The surface this nanobody covered was mostly helical, with a few loops along its edges, and it belonged to a glycosyltransferase family 2 protein from Phocaeicola vulgatus. All the structures and binding changes described here came from computation, and none was measured.

Target sequence: MPLVSVIIPIYNTEKFLPLCISSVLNQTLTDIEVLLVNDGSTDGSGKICDEYACKDQRIQVIHTLNQGVSHARNQGLETAKGEYIAFMDSDDWIETDTLDLHPRITDKIEKINL

Starting nanobody: QVQLQESGGGLVQPGGSLRLSCAASGRTIRGSVASWFRQAPGKEREFVAVADEKIDFTFYADSVQGRFTVSRDDAKNTVYLQMNSLKPEDTAVYYCAILLAGELGGVRTYWGQGTQVTVSS

Here is the predicted structure of the unmutated complex.
């Protein structure tokens, strides 16, 4: 059971998504799962998700129809197994020093602090 | 602190080649995530390539796949972008971005200042 589930809703962010995912995978907290929720992207975002999942077993990809960021976050929450939940935007990366953690039941959207 | 200096840009004809260098100082880039981005005038900065050494992962934007190659030389603390079969749409300022684990935990991304690549006849 991972300590933290990092939930990343994704819609048409192929231009930044590789840096986003790599930053999460390379932070010092290693006891994580990464839930990539591909919210029906029409660009290369879905392929990027699948390529990363082939290389790191902590990654799980959920492909859905495009129903918006709130729905994508809820899909991630339903799948998450971590004691804590962290949300990260797919066009964000290593601009923070600290992972902001929240209890699973009371979730807010937070940036990962690295 | 890490400082990055890109070089190797310039003017080249279509079909030509350039090799960009990104020399790091301050810390070793061993074990780092090396990436390249580019920004054409009036456009957003966009992903070009990433090499994540820890998970043996390399990925290229579709627009450059098969033409560009990321490599590194840890002894020289330098990352390279080999650009072959250049096209006018490759004209941009190219930036390297290096992700390293922070000394007190977390991760940090360091950006270079950029080097201009111009592809025209």

Numbering runs sequentially along each chain rather than by an antibody scheme, and every mutation is in the binder. At the start, the binder's framework covered target K15, P18 and L19, CDR2 lay along the helix carrying target E51, Y52 and K55, and CDR3 reached the area around target S23 and N26.

The first design, L99E/T109K in CDR3, brought a large predicted loss. L99 had rested against target S22 and S23, while T109 had only grazed target W93 and I94. The mutant could not be placed reliably, so a cost for burying two new charges is only an inference.

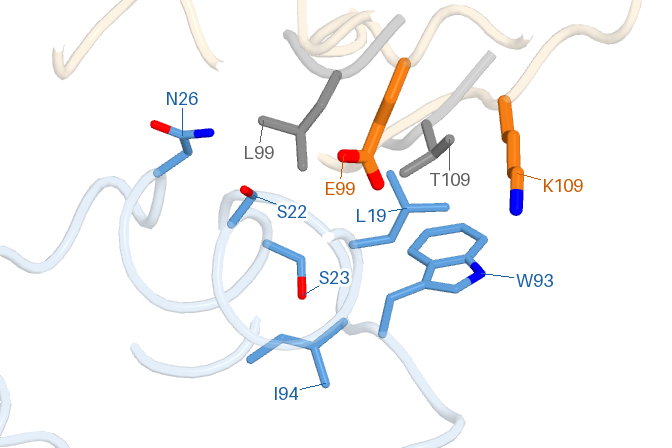
L99E/T109K near target S22, S23 and W93, with old side chains in gray, new ones in orange and target residues in blue. Only one of the repeated predictions is pictured each time, with dashes for its possible hydrogen bonds; the text goes by what most predictions agree on, which may be fewer bonds.

With V107G/T109W, also in CDR3, predicted binding was improved. Glycine gave up the valine's contacts with target N26, Q27 and I94, but the tryptophan lay against target L19 and S22 and hydrogen-bonded to S23. Its ring offers both a broad nonpolar face and an NH donor, which plausibly suited that mixed patch. The pose shifted, and binder E46 and F47 lost contacts with target K15. This became the working design.

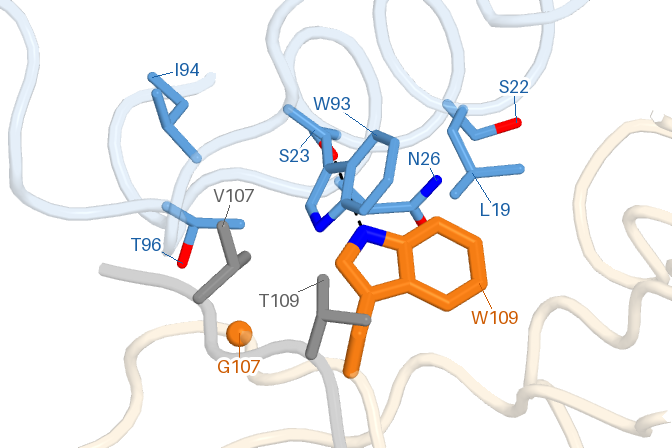
V107G/T109W with target L19, S22, S23 and N26.

K54R/L100P/A101P was predicted to be tolerated, with no real change. Position 54 in CDR2 went from brushing target N26 to brushing L25. In CDR3, P100 made no lasting contact and P101 just reached target N26. The working design stayed as it was.

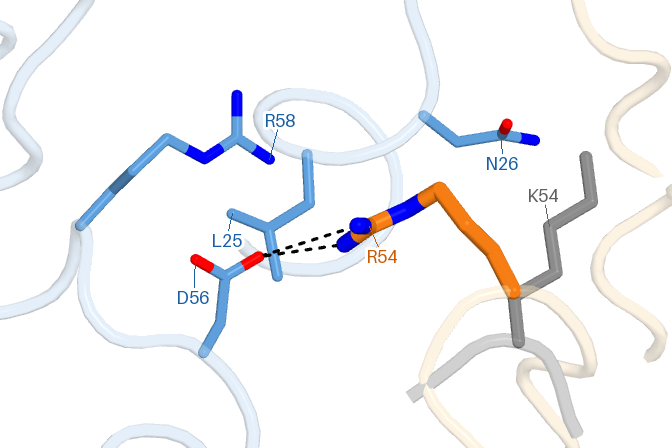
K54R beside target L25 and N26.

Predicted binding was sharply reduced by V50S/K54Q in CDR2. V50 had sat on target P18, whereas K54 had hardly met the target. Putting a hydroxyl in place of a nonpolar contact with proline is the likelier cause, but no dependable pose emerged to check it against.

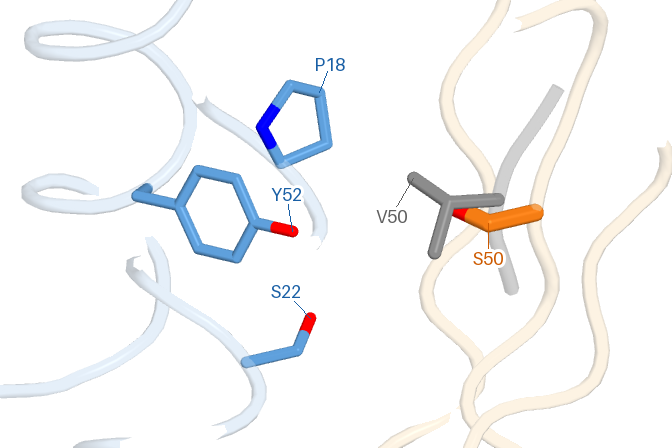
V50S laid onto the earlier pose, with target P18, S22 and Y52.

Next came E103R/G107I/W109T in CDR3, a predicted loss. R103 stayed off the target, I107 recovered the contacts valine once had, and the framework regained its hold on target K15. T109, however, settled against target W93 and E95, leaving the tryptophan's site on L19, S22 and S23. The restored contacts apparently could not make up for that.

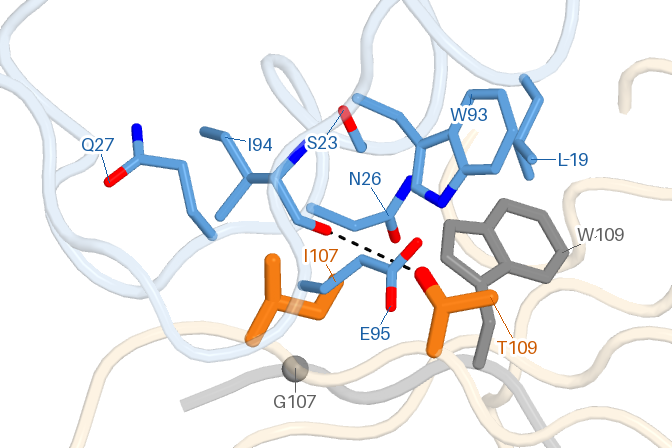
W109T and G107I with target L19, S23, N26, Q27 and W93.

The CDR2 pair D56K/F57N was predicted to be highly damaging. Binder D56 had made a backbone hydrogen bond to target K55, and F57 had covered target E51, Y52 and K55. The mutant had no trustworthy pose. Losing the ring and placing a lysine beside a target lysine could both have hurt.

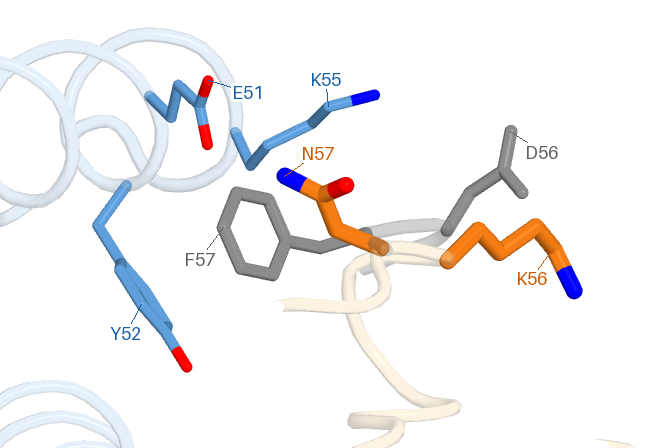
D56K/F57N with target E51, Y52 and K55.

For D52N/L100V/W109T, predicted binding was reduced. In CDR2, position 52 lost its hydrogen bond to target N26, and in CDR3, V100 stayed clear of the target. T109 merely skimmed target W93, I94 and E95 in a shifted pose. Both designs that removed W109 had fared worse, which suggested it mattered, although neither changed it alone.

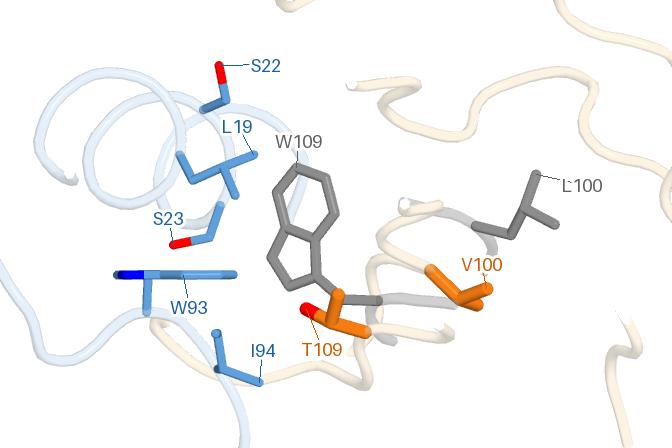
W109T and L100V with target L19, S22, S23 and W93.

F59E/L99F gave a steep predicted loss. F59 in CDR2 had lain across target K47, I48 and E51, and binder L99 had touched target N26. No reliable pose was found. A glutamate at 59 would give up the aromatic surface and bring a negative charge close to target E51, which may explain the drop.

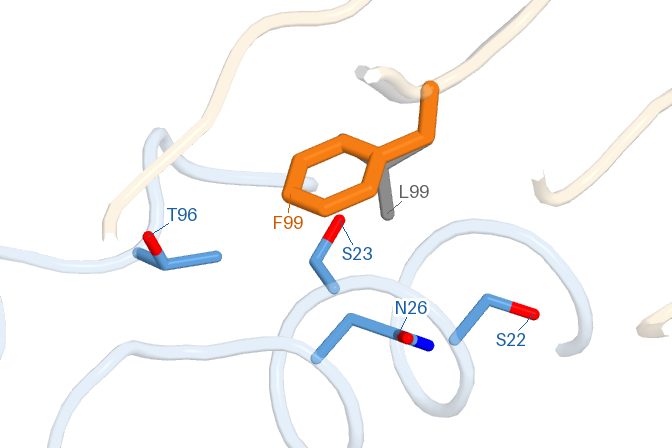
L99F laid onto the earlier pose, with target S22, S23 and N26.

Combining F57N/L99F was predicted to be damaging. The pose moved, and F99 spread over target S23, N26 and Q27, while W109 lost its hydrogen bond to target S23. N57 kept only target K55 out of the phenylalanine's three partners, so extra coverage in CDR3 seemingly did not offset these losses.

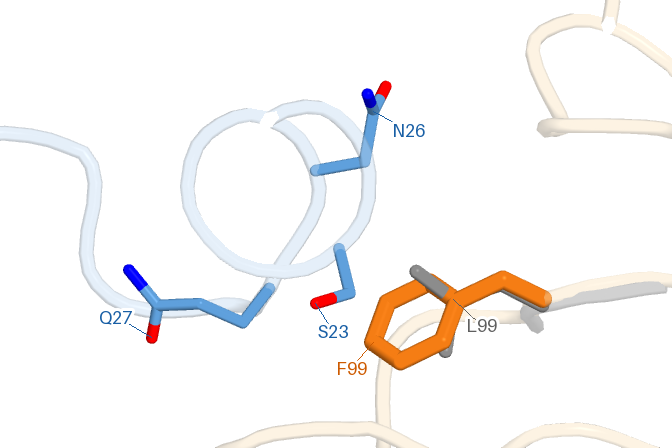
L99F with target S23, N26 and Q27, the old binder laid onto the new pose.

S35N/V50L reduced predicted binding. N35 in CDR1 newly touched target L19, and L50 in CDR2 reached both target P18 and L19. Added contacts do not explain a loss, though crowding or an amide against leucine might.

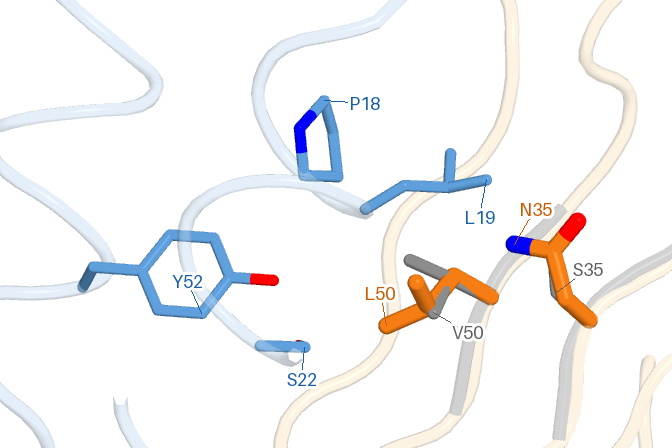
S35N/V50L with target P18, L19 and S22, the old binder laid onto the new pose.

After F57Y/L99Y, predicted binding was essentially unchanged. Y57 kept a ring against target E51 and Y52 and added a hydrogen bond to E51. Y99 touched target S23, N26 and Q27 and bonded to the S23 backbone, while W109 lost its own bond to that serine. Gains and losses appeared to cancel, and the tyrosines were not kept.

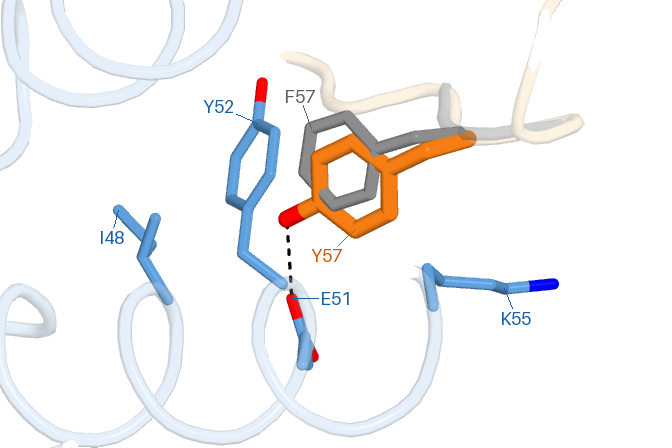
F57Y with target E51, Y52 and K55, the old binder laid onto the new pose.

L100P/G106D in CDR3 produced a predicted gain. Neither position held a steady contact before or after, but binder G107 gained a backbone hydrogen bond to target H102. Proline and aspartate are both less flexible than the residues they replaced, so the effect may have come through loop shape. The pair joined the working design.

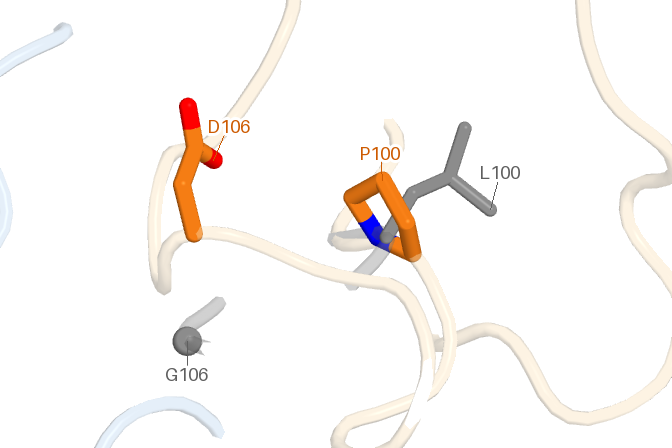
L100P/G106D with the old binder laid onto the new pose and no target residue near enough to draw.

Predicted binding fell with F57I/L99I. I57 touched target Y52 and K55 but not E51, and I99 moved from target N26 to S22. The backbone bond of G107 switched from target H102 to S23, and V50 left target P18. A branched side chain may be a poor substitute for a flat ring at 57, though the change at 99 could also have contributed.

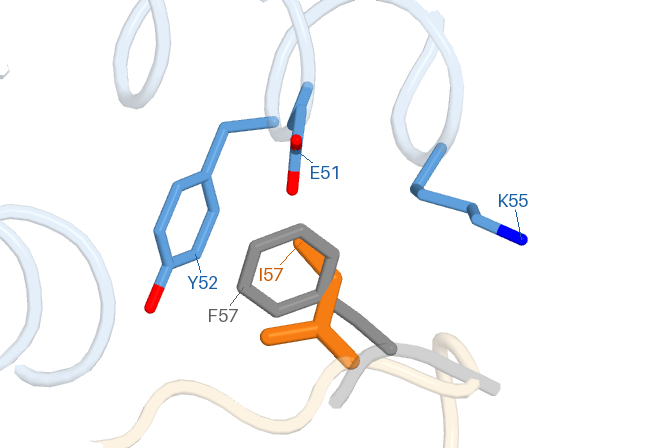
F57I with target E51, Y52 and K55.

A34L/K54R/A101P left predicted binding about level. L34 in CDR1 and R54 made no stable contact, and P101 only brushed target N26. The framework recovered its contacts with target K15, while V33 and V50 lost theirs with target S22 and P18. None of the three was adopted here.

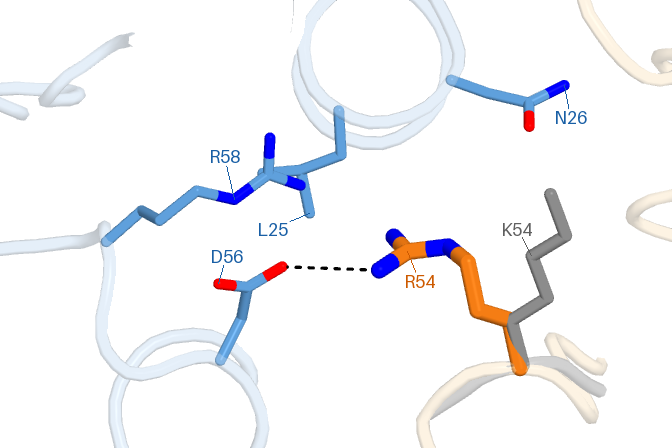
K54R with target L25 and N26.

R30S/A34L/G107D was predicted to be advantageous. The two CDR1 positions stayed off the target. Where glycine had offered only a backbone bond to target H102, D107 paired backbone to backbone with it and added a salt bridge to target R104. Binder K54 also bonded to target N26, and the framework contacts with target K15 returned. The charge pair is the most direct explanation, although it was not tested alone. All three mutations entered the working design.

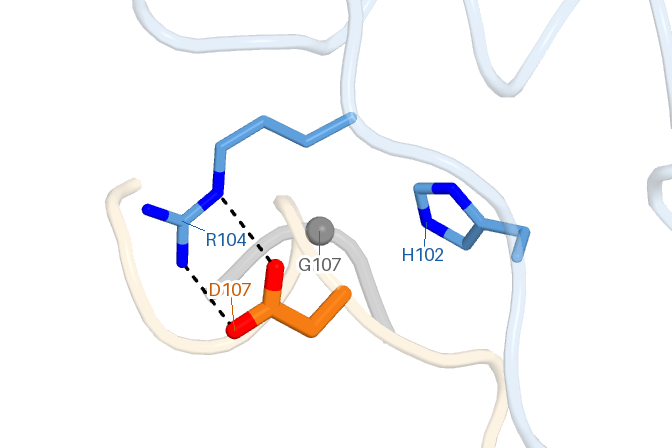
G107D with target H102 and R104.

A large predicted loss followed D56W/F57S. Binder D56 had by now both a salt bridge and a backbone bond to target K55, and tryptophan kept neither. S57 hydrogen-bonded to target K55 but no longer covered E51 or Y52, and F59 lost target K47 and I48. Much of CDR2's grip on this helix seemed to have gone.

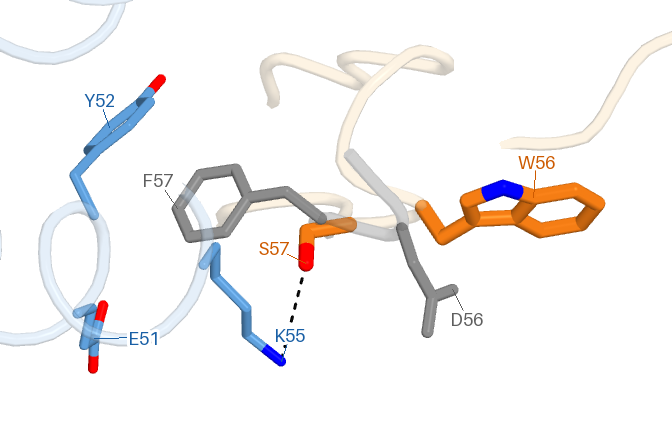
D56W/F57S with target E51, Y52 and K55.

With E103Y/G105F in CDR3, predicted binding was reduced. Y103 reached target N26 and Q27, where the glutamate had only skimmed T28. F105 lost the glycine's backbone bond to target H102 and scarcely met R104. The loop may have needed glycine there to approach the target closely.

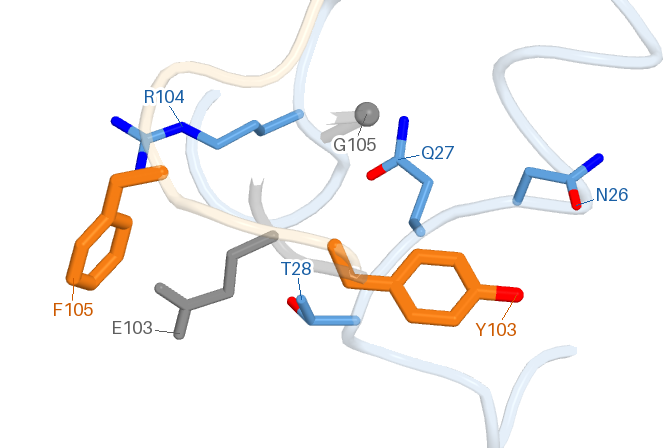
E103Y/G105F with target N26, Q27, T28 and R104.

The best design overall therefore carried R30S/A34L/L100P/G106D/V107D/T109W. Its predicted binding was greatly improved over the start, and its interface was modelled with confidence.

Final nanobody: QVQLQESGGGLVQPGGSLRLSCAASGRTISGSVLSWFRQAPGKEREFVAVADEKIDFTFYADSVQGRFTVSRDDAKNTVYLQMNSLKPEDTAVYYCAILPAGELGDDRWYWGQGTQVTVSS

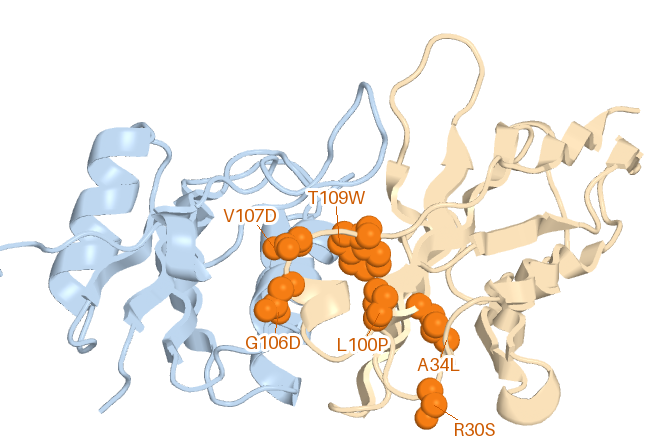
The final complex, with the target in pale blue, the binder in pale orange and the changed side chains as orange spheres.

Against this target, the predictions favored aromatic residues on the helices: binder F57 (or tyrosine, tolerated alongside Y99) over target E51 and Y52, F59 over target K47 and I48, and W109 on target L19, S22 and S23. They favored acids opposite the basic residues, with binder E44, D56, D62 and D107 facing target K15, K55, K47 and R104 respectively. Framework F37, F47 and W111 supplied nonpolar cover for target P18 and L19.

The favored CDR3 had P100, G105 and D106, and laid its backbone along target D100 to H102. In the final model, binder D106 also bonded to target T28 and binder R108 paired with target D100. Since every design changed several positions, the things to avoid are inferences: a nonaromatic residue at binder 57, charge at 59 or 99, loss of the acid at 56 or the tryptophan at 109, bulk at 105, and serine or leucine in place of V50.